# Nanobody substitutions against a bacterial MoaD/ThiS family protein

Target, a bacterial MoaD/ThiS family protein: MPTVKFTYALKRHFPGIKDTPARGSTLADILREMDANYPGVKSYILDEQGNLRKHVNIFIDGTMINDRVRLSDPFSENSEIYIMQALSGG

Starting nanobody, numbered sequentially along the chain: EVQLVESGGGLVQPGGSLTLSCAASGFISSDDHLAWYRQAPGKKRELVAGIIEGGKPIYMDSVKGRFTISRDNAKNSVYLQMNSLRAEDTAVYYCARNDIDGAEFSPDMQSWGQGTLVTVSS

Modelled complex:
Amino acid sequence: MPTVKFTYALKRHFPGIKDTPARGSTLADILREMDANYPGVKSYILDEQGNLRKHVNIFIDGTMINDRVRLSDPFSENSEIYIMQALSGG
Amino acid sequence: EVQLVESGGGLVQPGGSLTLSCAASGFISSDDHLAWYRQAPGKKRELVAGIIEGGKPIYMDSVKGRFTISRDNAKNSVYLQMNSLRAEDTAVYYCARNDIDGAEFSPDMQSWGQGTLVTVSS
Repeated sequence: MPTVKFTYALKRHFPGIKDTPARGSTLADILREMDANYPGVKSYILDEQGNLRKHVNIFIDGTMINDRVRLSDPFSENSEIYIMQALSGG
Repeated sequence: EVQLVESGGGLVQPGGSLTLSCAASGFISSDDHLAWYRQAPGKKRELVAGIIEGGKPIYMDSVKGRFTISRDNAKNSVYLQMNSLRAEDTAVYYCARNDIDGAEFSPDMQSWGQGTLVTVSS
């Protein structure tokens, strides 16, 4: 399972969220599994249409994803998926 | 307030290399979010590479494998090594910083340098 990691700015918004392995063949599946464990995290990351919100960036193995709409960027079982805040909070 | 000063820009041929430097006017924490952005004429400023807490580097897909971001805490400096340069890398390059409480990589970073011009042309 890939490991999902949250940078400090996002962890501050979700106290108690931890870096964790997650199941899924797509980023959308990964986020659905994460939301089961941390209710509300999916809606913070994605809008109601499933698009990545403007204030969030996702990096797979150190590279920013290209598809913010379909979340189709590939990853492997050894991948690190970083979810971080892209815009100043406020 | 941290002030940032870039240097190292210039004219280079395609396939060439440059090293950009960014000196900070004061202590930057090892957990600060540090980044290089670039702005080509007529385009929005875009993230190129960054360092997040713990020193983890991240890159835009278009530069991964060609560019390397690094920092030297003793010199209070951030570097961008640019190899295999292409015409599309032509831009003004900006160093940027947020403290750990700020967004990692935002168009509204807390501190920005003045920019250094990189021109890739034959």

All structures and binding outcomes here were predictions, with no affinity measurements behind them.

## E to D at position 53

In the nanobody's CDR2, E53 lay against target T7 and Y8 and hydrogen-bonded to the Y8 backbone. Aspartate was predicted to destabilize the complex, so the starting design remained the parent sequence. No reliable pose emerged, but the shorter side chain may have fallen short of that backbone.

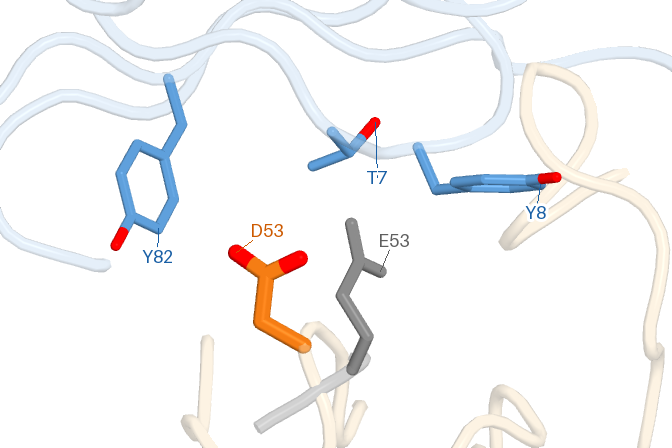
E to D at position 53, overlaid on the parent's pose near target T7, Y8 and Y82, with the old side chain gray, the new one orange and the target blue. Only one of the repeated predictions is pictured each time, with dashes for its possible hydrogen bonds; the text follows the consensus of the predictions, so the two can differ.

## I to F at position 52

Binder I52 rested against target Y82 and M84. The prediction for phenylalanine was a less stable complex. Its placement was uncertain, though a rigid ring may have been too bulky for this hydrophobic patch.

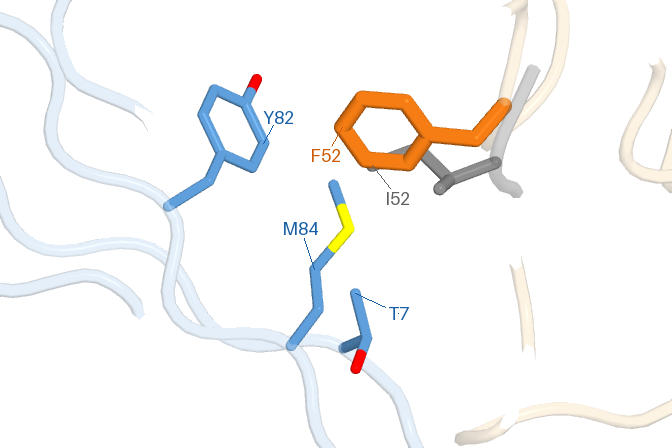
I to F at position 52, beside target T7, Y82 and M84.

## K to Y at position 56 and E to D at position 104

Binder K56 touched target Y82. In CDR3, E104 contacted target T7 and M84 and hydrogen-bonded to T7 and the backbones of A9 and Q85. Together, the substitutions were predicted to stabilize the complex, and this candidate became the parent sequence.

Y56 kept the Y82 contact, lay against target G62, and hydrogen-bonded to the G62 backbone and target E80. D104 lost the A9 bond but kept the others and packed against Q85. Tyrosine's ring and hydroxyl offered a plausible explanation, although this candidate alone could not separate the two substitutions.

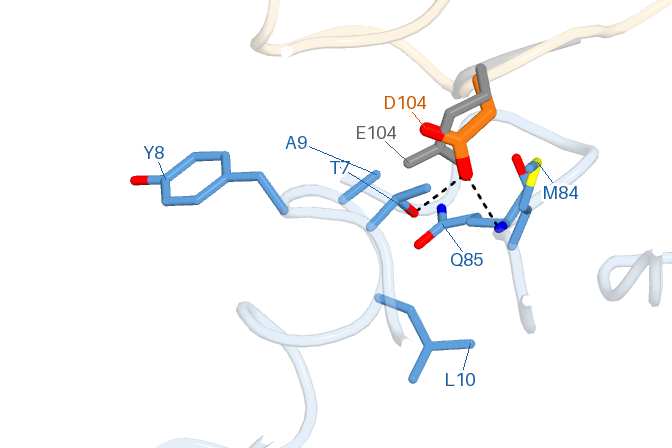
E to D at position 104, among target T7, A9, M84 and Q85.

## Y to P at position 59

The backbone of binder Y59 hydrogen-bonded to the backbones of target G62 and M64. Proline was predicted to destabilize the complex severely. No dependable structure resulted, but proline lacks an amide hydrogen and restricts the main chain, which probably disrupted that pairing.

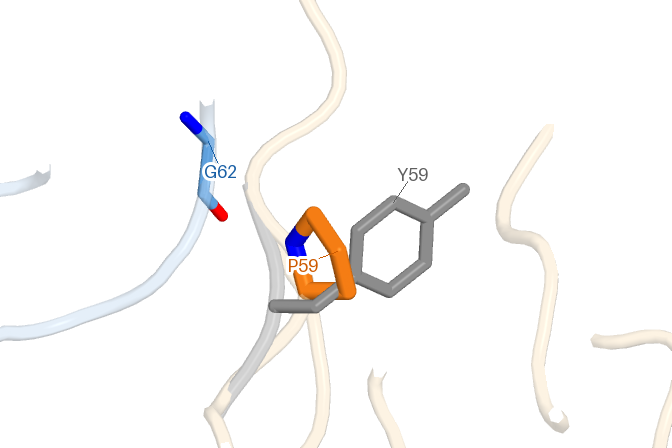
Y to P at position 59, overlaid on the parent's pose near target G62.

## Y to L at position 59

This candidate put leucine in place of Y59, the backbone partner of target G62 and M64. A less stable complex was predicted, with no well-defined pose. Leucine can make the same backbone bonds as tyrosine, so the side chain apparently mattered too.

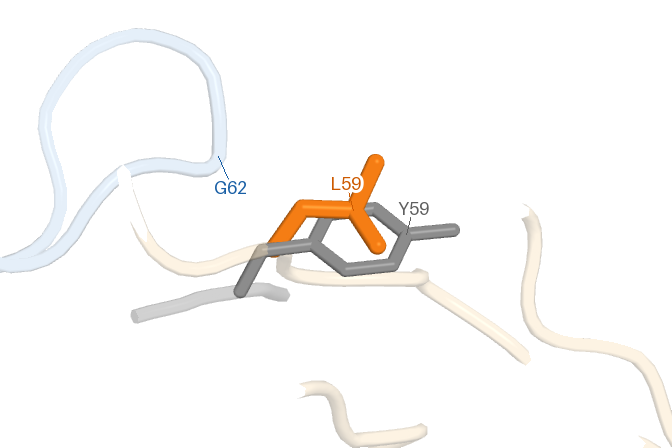
Y to L at position 59, beside target G62.

## Y to L at position 56 and S to I at position 106

Binder Y56 engaged target G62, E80 and Y82, while S106 touched target L87. The pair was predicted to destabilize the complex greatly, and the nanobody could not be placed reliably. Losing tyrosine's hydrogen bonds and adding bulk at position 106 could each have contributed.

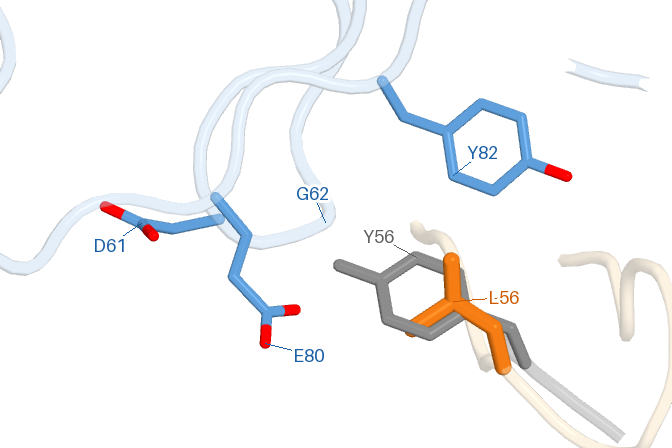
Y to L at position 56, near target D61, G62, E80 and Y82.

## I to G at position 100

In CDR3, I100 leaned on target Y8. Glycine brought a large predicted destabilization. The binding geometry was unresolved, but removing the side chain probably sacrificed a hydrophobic contact and may have loosened the loop.

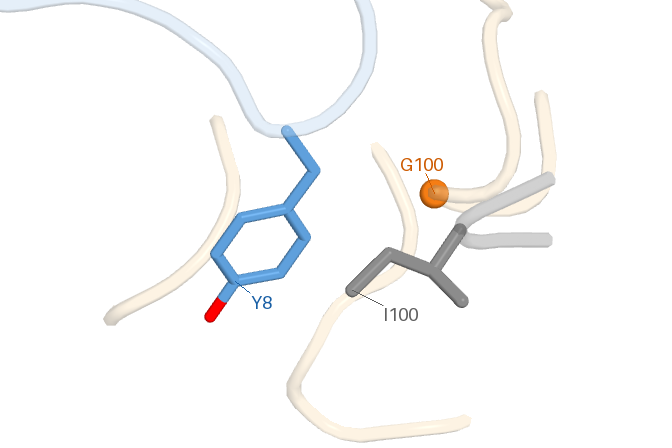
I to G at position 100, beside target Y8.

## Y to R at position 56

Binder Y56 lay against target Y82 and hydrogen-bonded to target G62 and E80. Arginine was predicted to destabilize the complex and gave no trustworthy pose. A charge complementary to E80 seemed insufficient to replace the fit of tyrosine.

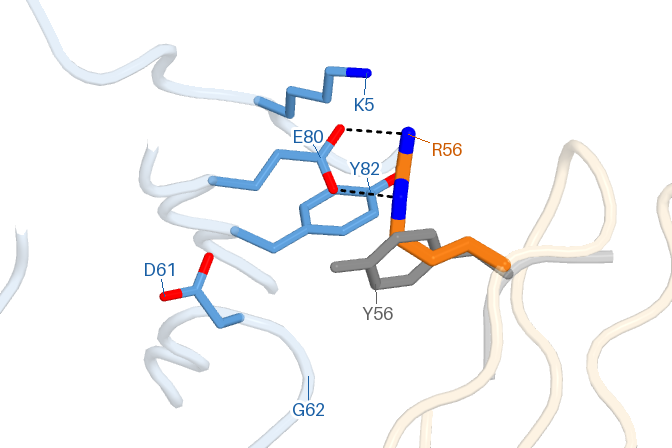
Y to R at position 56, among target K5, G62, E80 and Y82.

## I to Y at position 58

Binder I58 packed against target F59. With tyrosine, the complex was predicted to be far less stable. No clear pose was available, but the larger ring may have crowded the surface next to the backbone pairing of binder position 59.

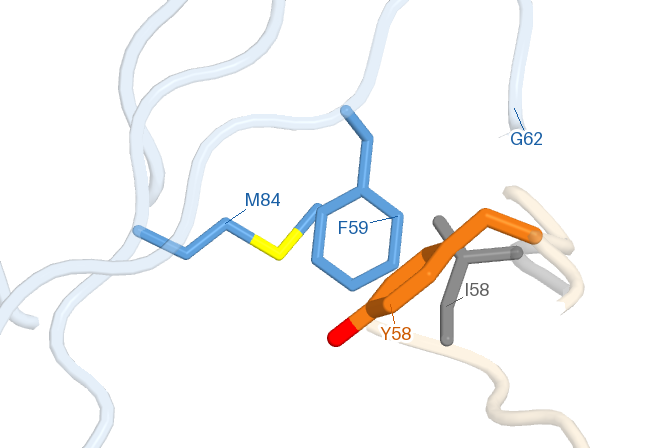
I to Y at position 58, overlaid on the parent's pose near target F59, G62 and M84.

## D to E at position 104

Binder D104 contacted target T7, M84 and Q85, with hydrogen bonds to T7 and the Q85 backbone. Restoring glutamate left predicted stability essentially unchanged, and the parent sequence kept D104.

E104 made the same hydrogen bonds, suggesting that either acid suited this site. Since this candidate differed from the start only by Y56, it also pointed to tyrosine as the source of the earlier gain.

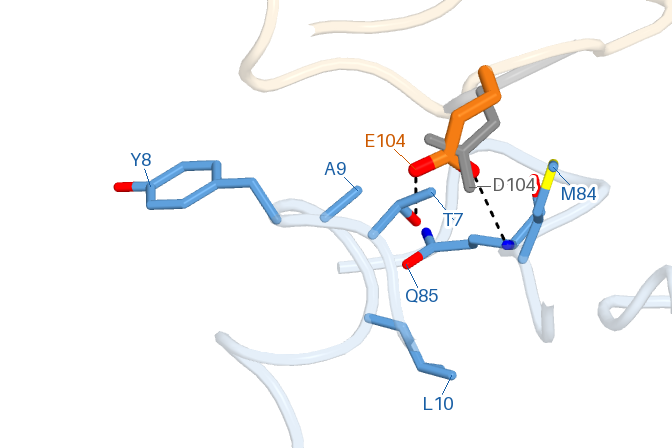
D to E at position 104, among target T7, A9, M84 and Q85.

## I to V at position 58

Valine trimmed a carbon from binder I58, which sat against target F59. The substitution was predicted to stabilize the complex and entered the parent sequence.

V58 touched both F59 and target G62, while binder M60 lost its contact with target M64. Alongside the tyrosine result, this suggested a tight space suited to a small hydrophobic side chain.

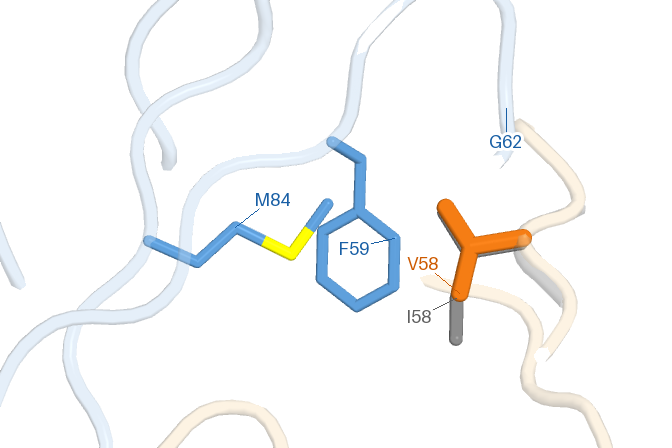
I to V at position 58, beside target F59, G62 and M84.

## I to H at position 100 and S to I at position 106

Binder I100 and S106 touched target Y8 and L87, respectively. Replacing both was predicted to destabilize the complex.

H100 made no lasting target contact, and I106 only grazed target Q85. Losing the Y8 packing was a likely cost, consistent with the glycine result, but neither substitution was tested alone.

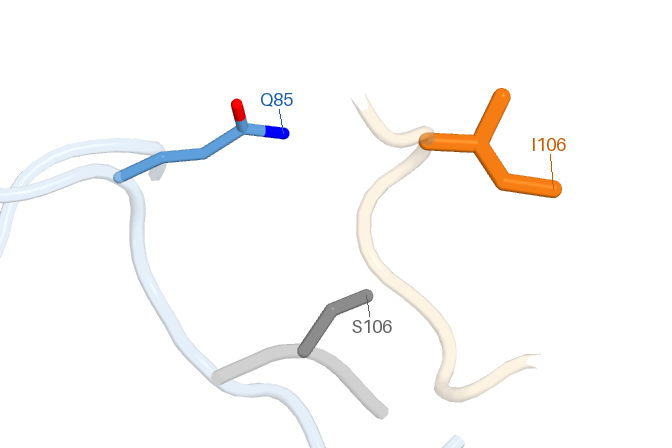
S to I at position 106 near target Q85, with the parent overlaid on the new pose.

## Y to R at position 56 and S to G at position 106

In the parent sequence, Y56 met target G62, E80 and Y82, and S106 met target L87. Predicted stability fell for this candidate.

R56 kept the Y82 contact and formed a salt bridge with E80, but lost G62 and approached the positive charge of target K5. G106 made a backbone hydrogen bond with target A86. Repulsion from K5 and the missing G62 bond may have outweighed the new bonds, in keeping with the result for arginine alone.

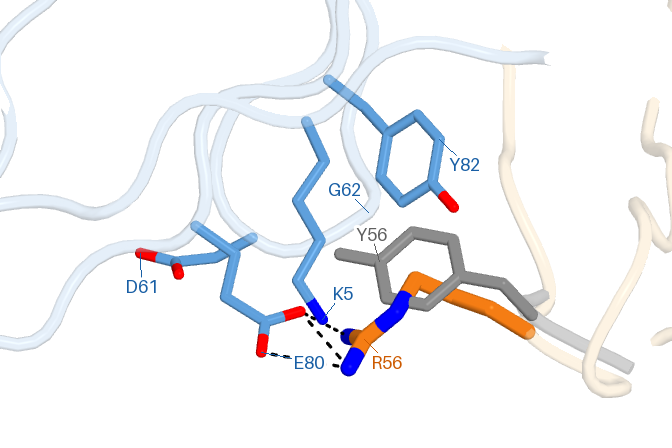
Y to R at position 56, near target K5, G62, E80 and Y82.

## I to L at position 52 and D to G at position 108

Binder I52 contacted target T7, Y82 and M84, whereas D108 had no persistent target partner. The pair was predicted neither to stabilize nor to destabilize the complex appreciably, and was not carried forward.

L52 retained Y82 and M84 in a shifted pose. Binder H33, L47 and E53 gained contacts with target T7, M64 and Y8, respectively, while binder Y56 and V58 lost theirs with target G62. These changes may have offset one another.

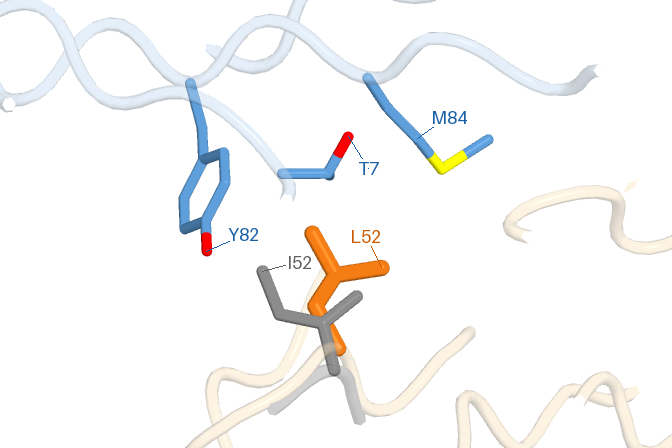
I to L at position 52, beside target T7, Y82 and M84.

## Y to D at position 56 and Y to R at position 59

Binder Y56 engaged target G62, E80 and Y82, and Y59 paired with the target backbone at G62 and M64. The combination was predicted to destabilize the complex.

D56 lost tyrosine's contacts and sat near the like charge of E80, a probable penalty. R59 kept the backbone pairing and added contacts with target D61, G62 and T63. Binder K64 exchanged its hydrogen bonds to target D61 and T63 for packing against T63.

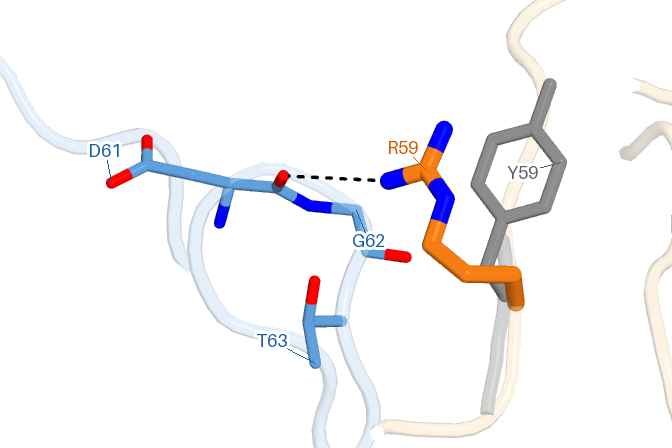
Y to R at position 59, near target D61, G62 and T63.

## I to L at position 52 and E to L at position 53

Binder I52 touched target T7, Y82 and M84, while E53 touched T7 and hydrogen-bonded to the target Y8 backbone. The two leucines were predicted to destabilize the complex sharply, and no credible pose was found.

Because L52 had been tolerated alongside G108, losing the E53 hydrogen bond seemed the likelier cause, though this was not isolated.

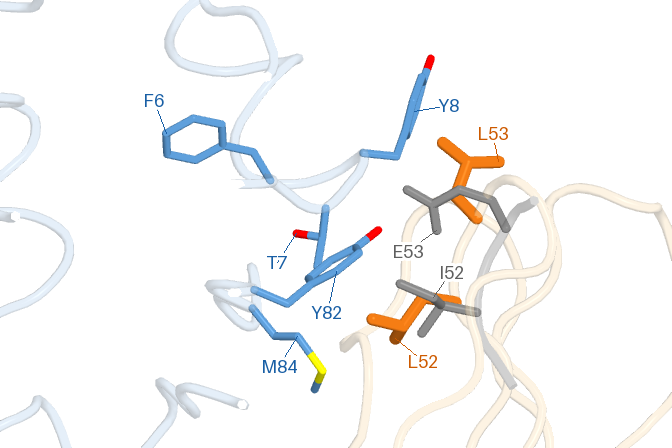
I to L at position 52 and E to L at position 53, among target T7, Y8, Y82 and M84.

## Y to R at position 59

This candidate changed only binder Y59, whose backbone paired with target G62 and M64. Arginine was predicted to stabilize the complex greatly and was carried forward.

R59 preserved the pairing, added hydrogen bonds to the backbones of target D61 and G62, and lay against target G62 and T63. In the binder's framework, M60 regained target M64, D61 reached target N66, and K64 again traded its hydrogen bonds for T63 packing.

Arginine's long side chain can donate hydrogen bonds to backbone carbonyls, which probably explained its advantage over tyrosine, leucine and proline. The result also implicated D56 in the earlier loss with R59.

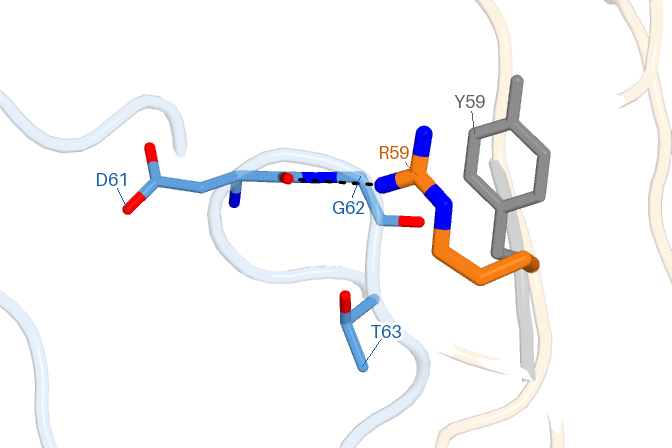
Y to R at position 59, beside target D61, G62 and T63.

## The final design and what the predictions favored

The best design combined K to Y at position 56, I to V at position 58, Y to R at position 59 and E to D at position 104. Its complex was predicted to be far more stable than the starting one, with a confidently modelled interface.

Final sequence: EVQLVESGGGLVQPGGSLTLSCAASGFISSDDHLAWYRQAPGKKRELVAGIIEGGYPVRMDSVKGRFTISRDNAKNSVYLQMNSLRAEDTAVYYCARNDIDGADFSPDMQSWGQGTLVTVSS

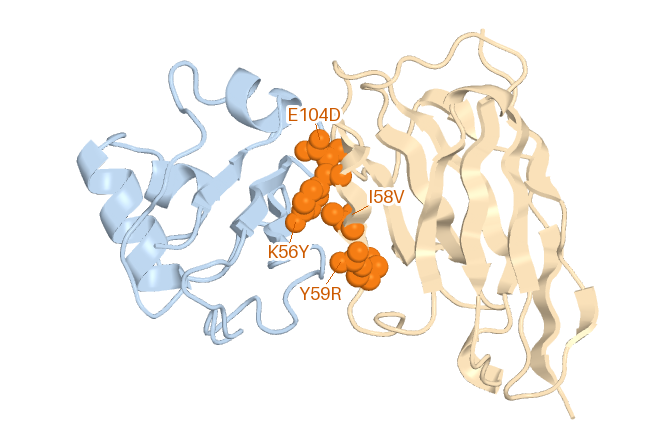
The final complex, with the target pale blue, the binder pale orange and the substituted side chains as orange spheres.

In CDR2, the predictions favored arginine at position 59, with its backbone paired to target G62 and M64, and a small hydrophobic valine at 58 against target F59. At 56 they favored tyrosine, spanning target G62, E80 and Y82. They also favored an aliphatic residue at 52 against target Y82 and M84, and glutamate at 53 to reach the target Y8 backbone.

In CDR3, they favored hydrophobic isoleucine at 100 against target Y8, and either acid at 104 for target T7 and Q85. Binder A103, F105 and P107 covered target M84 and L87 but were never varied.

The predictions disfavored aromatic bulk at 52 or 58, a shorter acid at 53, either charge at 56, proline or leucine at 59, and glycine at 100. Replacements of binder S106 appeared only in pairs predicted to destabilize the complex, so their own effect remained uncertain.